# Changing a nanobody against a ParE-like toxin

The target is a bacterial ParE-like toxin domain-containing protein.

Target sequence: MISRTAERFRKLLADLPKETQRQAREAYAQFKKDPYYPGLHFKRVHSKRPIYAVRISREYRALGIQQDSEIIWFWVGSHTDYDNILKQLRHA

Starting nanobody, numbered sequentially along the chain: EVQLLESGGGEVQPGGSLRLSCAASGFTFSSADMSWYRQAPGKQREWVSTIKSDGSINYAESVKGRFTISRDNAKNTLYLQMSSLRAEDTAVYYCAKTQELSVRDFRLELIYWGQGTLVTVKP

Predicted complex (target, then binder):
């Protein structure tokens, strides 16, 4: 699976704590090796669109969208903001 | 974590004025598009005004000429100056950060909401 990041993802990541940025780079590297690596918690989070989540850390999540054999990471942020986004996705 | 906290609501007579503030944190404020929405009792939340990061401003027709949106990027604060208030302006006013995400043919608009501040225009 080809893994890419959108410009907005990189901007959001740059605003996070430095330790979280390091953890995100580690998670990205592990995803490229094996998307099902333990601890990534790679899972689909939307019933209609191929939107997926991974765990960056206890408090941070990332979202991506899959098209064909490619996934594009478009958002990263706190677990609180992630939960609110999932609610919006269900109601939008 | 995006946090938005509104203040400045209260009771005012018709024709009066109020200034709302929204303290923002948890994101790069100067790069964000910011909006005000409002929700009157029993009605849907409606858009009031947007100020984009590039400074461009738009208003709902119902508030043009009476409300002024502004931002202070040094203080991470969004403002709404309301004048010539009418009874129909009575509502809870919400600060919002809006973010459009586009990836190939996928489009998503995310809205992060504040807690709201009540404006009551007395009859």
């Amino acid at each position: 699976m080809i893994s890419r990041t959108a410009e907005r993802f990189r901007k959001l990541l740059a605003d996070l704590p430095k330790e979280t940025q390091r953890q995100a780079r580690e998670a990205y590297a592990q995803f490229k090796k094996d998307p099902y690596y333990p601890g990534l918690h790679f899972k689909r989070v939307h019933s209609k669109r191929p939107i997926y989540a991974v765990r960056i850390s206890r408090e941070y999540r990332a979202l991506g969208i899959q098209q064909d054999s490619e996934i594009i990471w478009f958002w990263v942020g706190s677990h609180t903001d992630y939960d609110n986004i999932l609610k919006q996705l269900r109601h939008a | 974590e995006v946090q938005l906290l509104e203040s400045g609501g209260g009771e005012v007579q018709p024709g009066g004025s109020l200034r709302l503030s929204c303290a923002a944190s948890g994101f790069t404020f100067s790069s964000a598009d910011m909006s005000w929405y409002r929700q009157a009792p029993g009605k849907q939340r409606e858009w009031v005004s947007t100020i984009k990061s590039d400074g461009s401003i738009n208003y709902a027709e119902s508030v043009k000429g009476r409300f002024t949106i502004s931002r202070d990027n040094a203080k991470n604060t969004l403002y709404l100056q309301m004048s010539s208030l009418r009874a129909e302006d009575t509502a809870v006013y919400y600060c919002a950060k809006t973010q459009e995400l586009s990836v190939r043919d996928f489009r998503l608009e995310l809205i992060y909401w504040g807690q709201g501040t009540l404006v009551t225009v007395k009859p």

All structures and binding outcomes here are computed, not measured.

## Design 1: V103->I

In the binder's CDR3 loop, V103 rests against target I65, I72 and F74. What does the slightly larger isoleucine do?

Prediction: The modelled interaction holds about steady. I103 touches target I72 and F74 but not I65, so the extra carbon seems to add little. The starting nanobody remains the parent sequence.

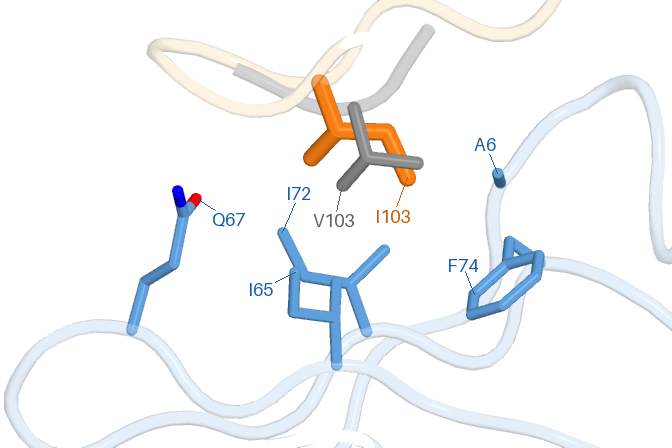
V103->I, with the old side chain gray, the new one orange, and target I65, I72 and F74 blue. Dashes in these pictures mark polar contacts in a single prediction; the text goes by what most predictions agree on, which may be fewer bonds.

## Design 2: V103->Q and D105->Y

Nearby, binder D105 hydrogen-bonds to target Q67. What if it becomes tyrosine while V103 becomes glutamine?

Prediction: The pair is expected to reduce affinity, and the binder cannot be placed reliably. Polar glutamine may suit the greasy patch poorly, or tyrosine may lose the hydrogen bond.

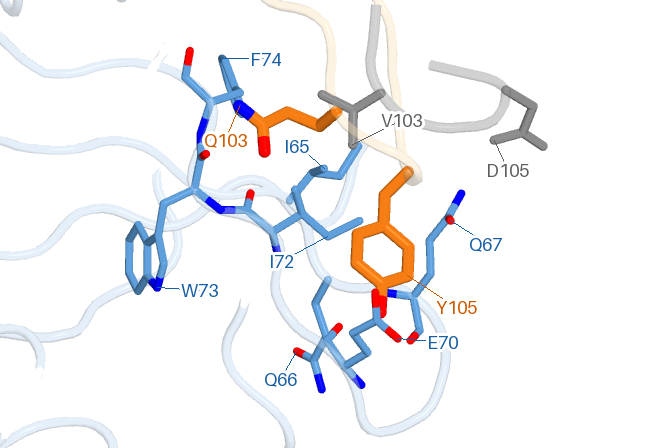
V103->Q and D105->Y overlaid on the parent's pose, near target Q67, I72 and F74.

## Design 3: D105->H and Y112->I

Y112, at the end of CDR3, hydrogen-bonds to target W75 and touches D81. How does isoleucine fare there, with histidine replacing binder D105?

Prediction: The modelled interaction gets weaker, with no dependable structure. Isoleucine lacks tyrosine's hydrogen-bonding hydroxyl, though either change could be responsible.

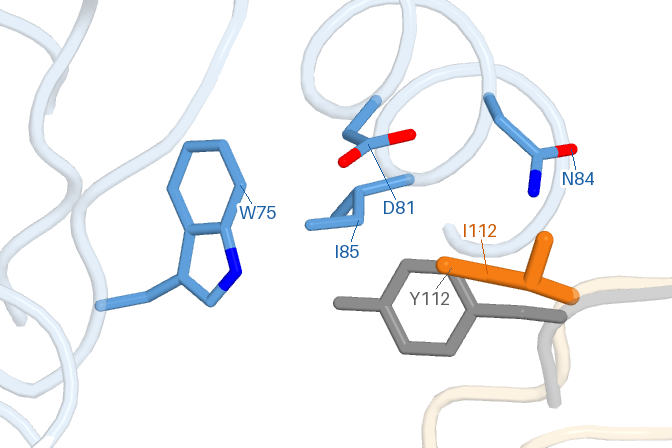
Y112->I beside target W75, D81 and I85.

## Design 4: Q99->F and V103->I

Q99 in CDR3 touches only target R8. What happens when it becomes phenylalanine, alongside isoleucine at binder position 103?

Prediction: The modelled interaction gets stronger, and both changes enter the parent sequence. F99 keeps target R8 and reaches L12 and W75, while I103 touches I72. Since V103->I alone was neutral, the ring's wider hydrophobic contact probably explains the gain.

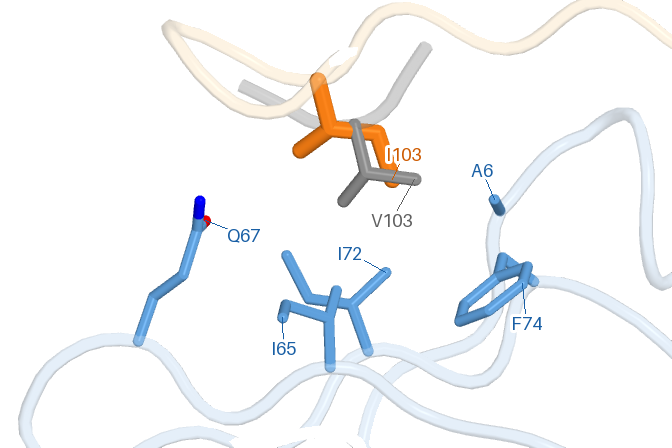
V103->I beside target I65, I72 and F74.

## Design 5: F106->I

F106 in CDR3 lies against target R49, I51, I65 and F74. How does a branched hydrophobic side chain compare?

Prediction: Isoleucine is expected to reduce affinity. Its contacts are uncertain, but it may be too small to span this patch.

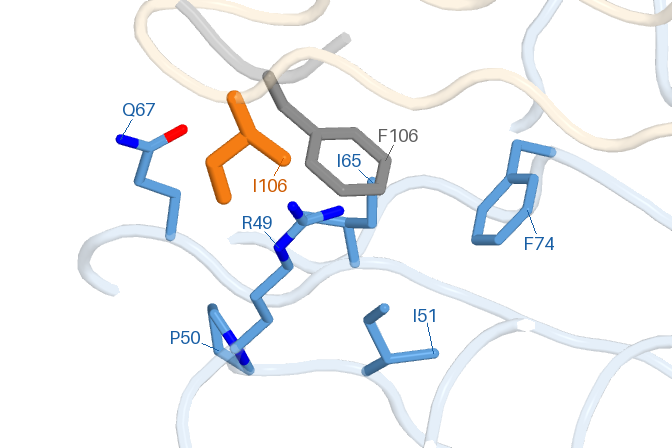
F106->I among target R49, I51, I65 and F74.

## Design 6: T28->K and F99->I

T28 in CDR1 hydrogen-bonds to target D15, and binder F99 covers target R8, L12 and W75. What do lysine and isoleucine bring?

Prediction: A weaker modelled interaction, with no trustworthy placement. Lysine could in principle pair with target D15, but losing threonine's hydrogen bonding or the ring may matter more.

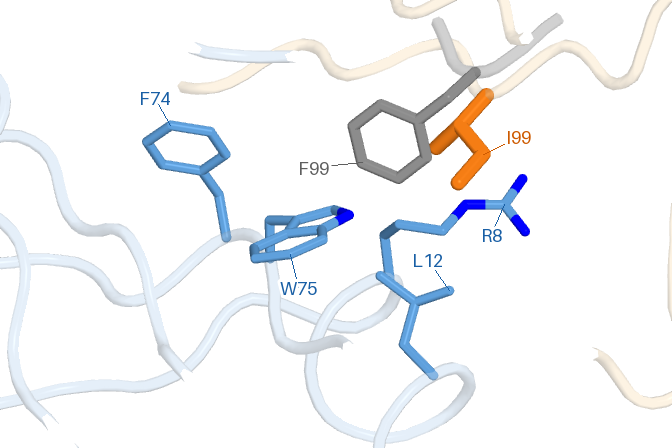
F99->I near target R8, L12 and W75.

## Design 7: F99->D

Target R8, one of binder F99's partners, is positively charged. What if aspartate faces it?

Prediction: The modelled interaction gets weaker. D99 forms a salt bridge with target R8 but leaves L12 and W75, suggesting that the charge pair is worth less than the hydrophobic contact.

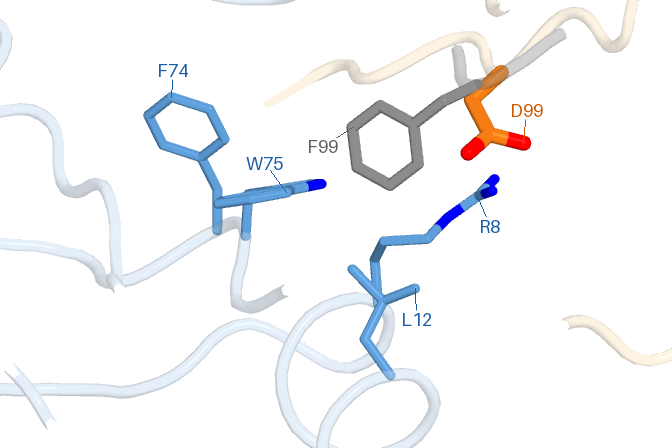
F99->D near target R8, L12 and W75.

## Design 8: R104->L and L110->T

In the parent's CDR3, R104 forms a salt bridge with target D68, and L110 touches target I85 and Q88. What follows from leucine and threonine in their places?

Prediction: Affinity is expected to fall sharply, and no clear binding arrangement emerges. A charge pair and a hydrophobic side chain go at once, so their effects cannot be separated.

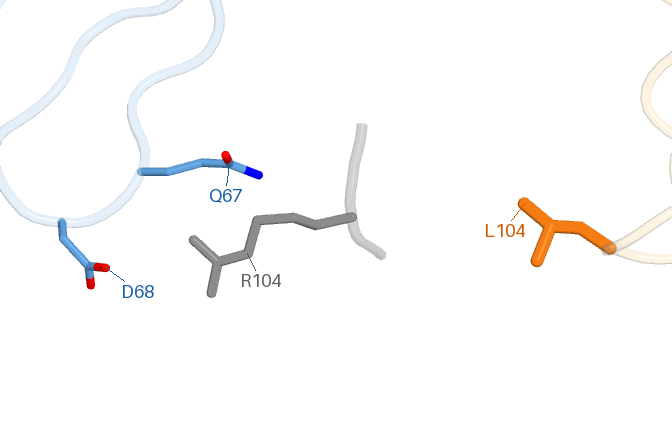
R104->L overlaid on the parent's pose, near target Q67 and D68.

## Design 9: F106->M

How does flexible methionine handle binder F106's patch of target R49, I51, I65 and F74?

Prediction: The modelled interaction gets much weaker, and the binder's position is unresolved. Taken with the isoleucine result, this suggests that the flat ring matters beyond its hydrophobicity.

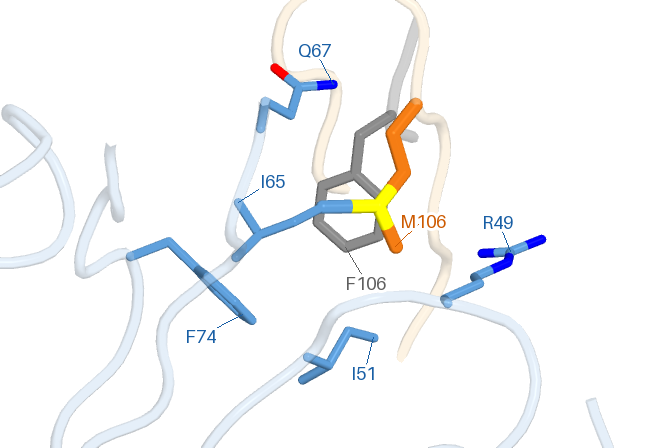
F106->M among target R49, I51, I65 and F74.

## Design 10: L108->I

L108 in CDR3 touches target F74 and L89. Does moving its branch point make a difference?

Prediction: The change is expected to enhance affinity and joins the parent sequence. I108 touches the same two residues, so the contacts do not explain the gain.

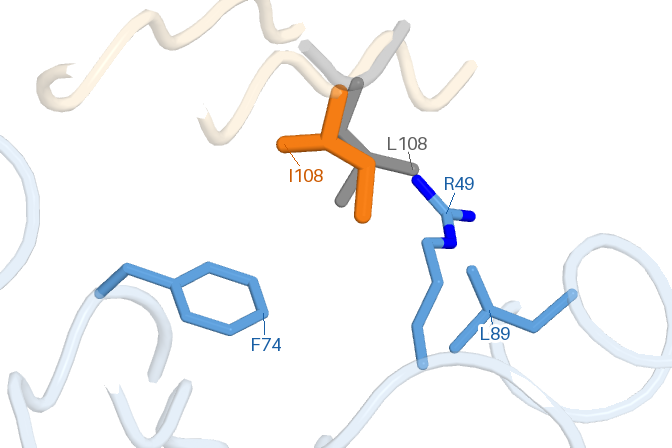
L108->I beside target R49, F74 and L89.

## Design 11: G26->S and L110->V

G26 in CDR1 has no lasting target contact, while binder L110 now sits against target W75 and I85. What do serine and valine do?

Prediction: Together they make the modelled interaction much weaker, leaving the geometry uncertain. Position 110 is the likelier cause because it touches the target, although replacing glycine can also strain a loop.

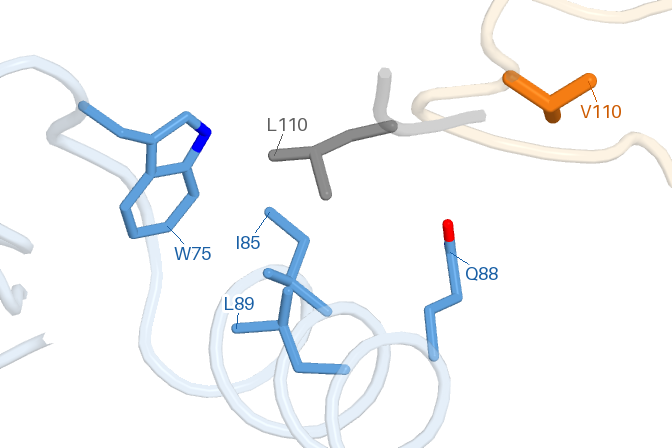
L110->V overlaid on the parent's pose, near target W75 and I85.

## Design 12: F106->I

Binder F106 still meets target R49, I51, I65 and F74. How does isoleucine fare now that the parent sequence carries I108?

Prediction: Again the modelled interaction gets weaker. I106 reaches only target P50 and I65. Binder I103 and I108 pick up hydrophobic contacts, apparently too little to replace the ring, and I103 loses a backbone hydrogen bond to target Q67.

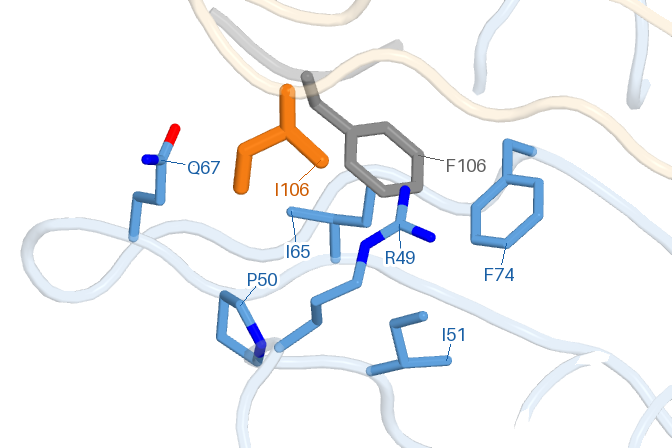
F106->I among target R49, P50, I51, I65 and F74.

## Design 13: T98->S and L110->V

T98 in CDR3 makes no consistent target contact. What if it becomes serine while valine replaces binder L110 against target W75 and I85?

Prediction: This is expected to reduce affinity greatly, and no reliable complex results. The valine, shared with design 11, is the natural suspect.

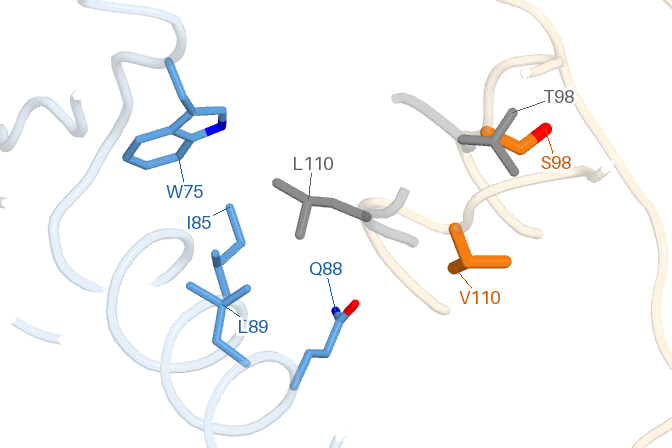
L110->V and T98->S overlaid on the parent's pose, with target W75 and I85.

## Design 14: T98->S

What does removing a methyl group from binder T98 do by itself?

Prediction: The modelled interaction gets weaker. Neither residue steadily touches the target, so contacts offer no explanation; threonine may help shape the loop.

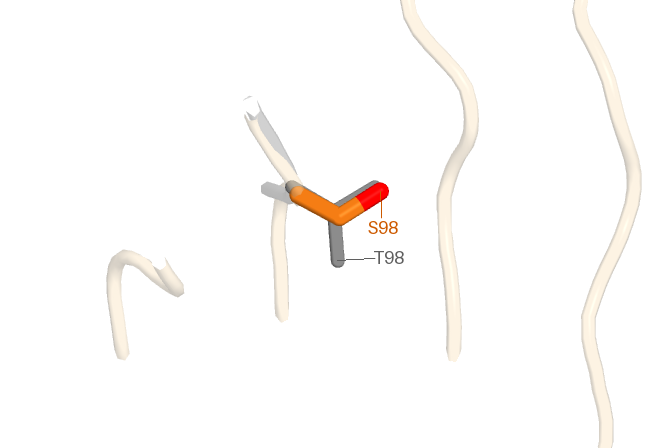
T98->S, with no target residue close enough to draw.

## Design 15: L110->V

And what of valine alone, where binder L110 meets target W75 and I85?

Prediction: The modelled interaction gets much weaker, with no settled placement. This change could therefore account for the large losses in designs 11 and 13. Valine is probably too short to fill leucine's space.

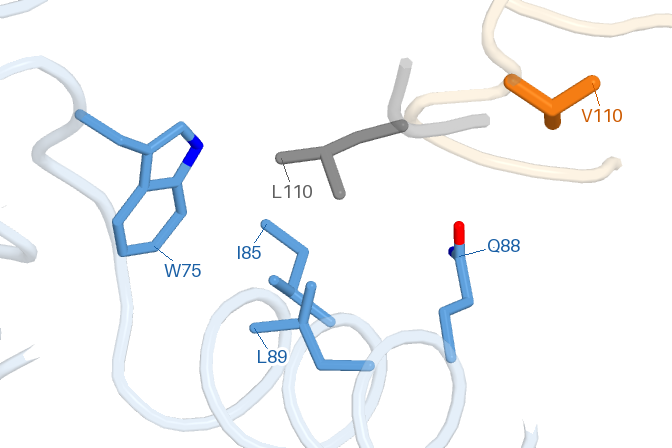
L110->V overlaid on the parent's pose, near target W75, I85 and L89.

## Design 16: F106->I and L110->V

Binder F106 covers the target strands around I51 and I65, and binder L110 meets the helix at I85. What happens when both shrink?

Prediction: The pair is expected to reduce affinity. The binder sits differently: I106 has no stable contact, and V110 makes a backbone-to-backbone hydrogen bond with target E7. The two larger residues probably anchor the original arrangement.

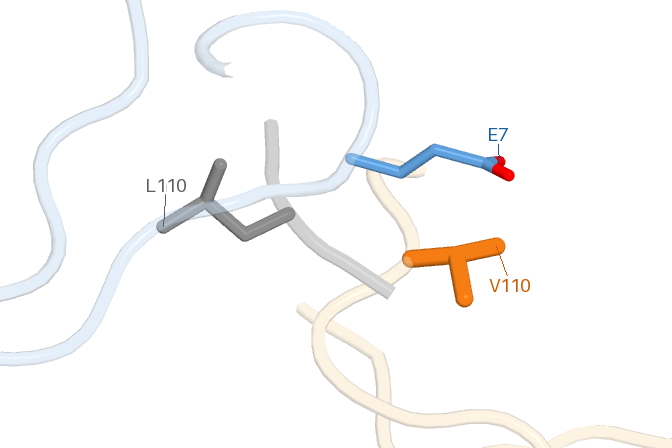
L110->V near target E7, with the old binder overlaid on the new pose.

## Design 17: F99->Q

Binder F99 now touches target R8, L12, F74 and W75. What does restoring the original glutamine do?

Prediction: The modelled interaction becomes much weaker. Q99 retains only target R8, and the loop loses backbone hydrogen bonds to target Q67 and R49. This isolates the ring's value and suggests that it also steadies CDR3.

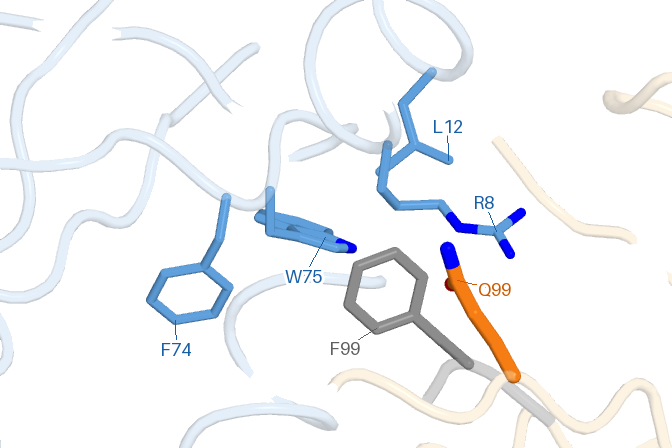
F99->Q near target R8, L12, F74 and W75.

## Design 18: L110->R

How does long, charged arginine fare in place of binder L110, against target W75 and I85?

Prediction: A large drop in affinity is expected, and the contacts cannot be assigned with confidence. Alongside valine, this suggests that the site needs both leucine's reach and its nonpolar character.

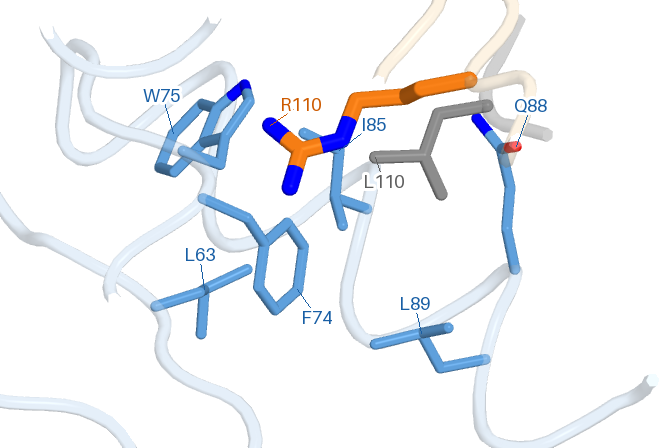
L110->R overlaid on the parent's pose, near target W75, I85 and L89.

## Design 19: T28->S and L101->F

Binder T28 hydrogen-bonds to target D15, and L101 in CDR3 touches target R8 and F74. What comes of serine and phenylalanine here?

Prediction: The modelled interaction gets stronger, and both changes are kept. S28 only grazes target D15, while F101 holds target R8 and F74 and adds A6. The larger ring may help, but neither change is tested alone.

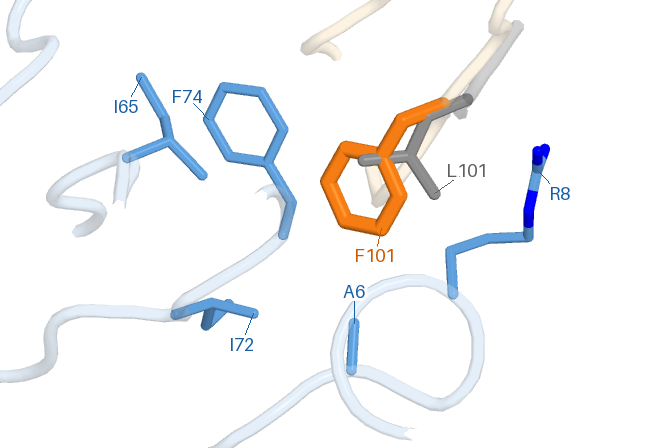
L101->F beside target A6, R8 and F74.

## What does this target want from a binder?

Design 19 is the best overall, carrying T28->S, Q99->F, L101->F, V103->I and L108->I. Its modelled interaction is much stronger than the starting nanobody's, and its interface is predicted with moderate confidence.

Final sequence: EVQLLESGGGEVQPGGSLRLSCAASGFSFSSADMSWYRQAPGKQREWVSTIKSDGSINYAESVKGRFTISRDNAKNTLYLQMSSLRAEDTAVYYCAKTFEFSIRDFRIELIYWGQGTLVTVKP

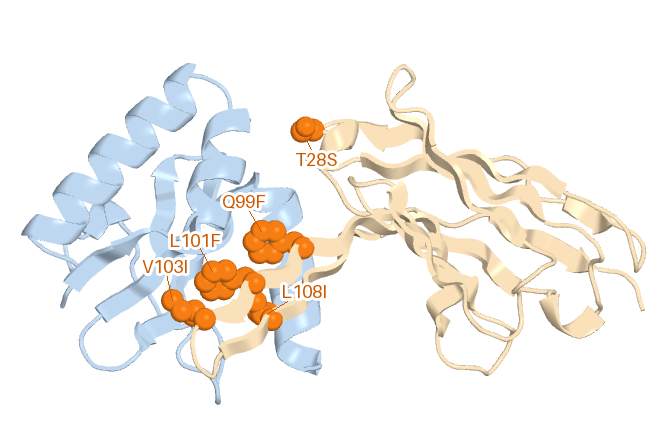
The final complex, with the target pale blue, the binder pale orange and the changed side chains as orange spheres.

The predictions favor a CDR3 that spreads well-fitted hydrophobic side chains around target F74 and W75. The clearest preferences are phenylalanine at binder 99 against target R8, L12 and W75, phenylalanine at binder 106 against target R49, I51, I65 and F74, and leucine at binder 110 against target W75 and I85. Elsewhere in the binder, isoleucine beats leucine at 108, valine and isoleucine both serve at 103, and F101 is favored together with S28.

Polar contacts border this core: binder R104 pairs with target E70, while binder D105 and Y112 hydrogen-bond to target Q67 and W75, respectively. Their individual worth is untested.

The predictions argue against removing the binder's rings at 99 or 106, shortening or charging L110, and trimming T98. Even one hydrophobic side chain can be a poor substitute for another, so shape appears to matter as well as chemistry.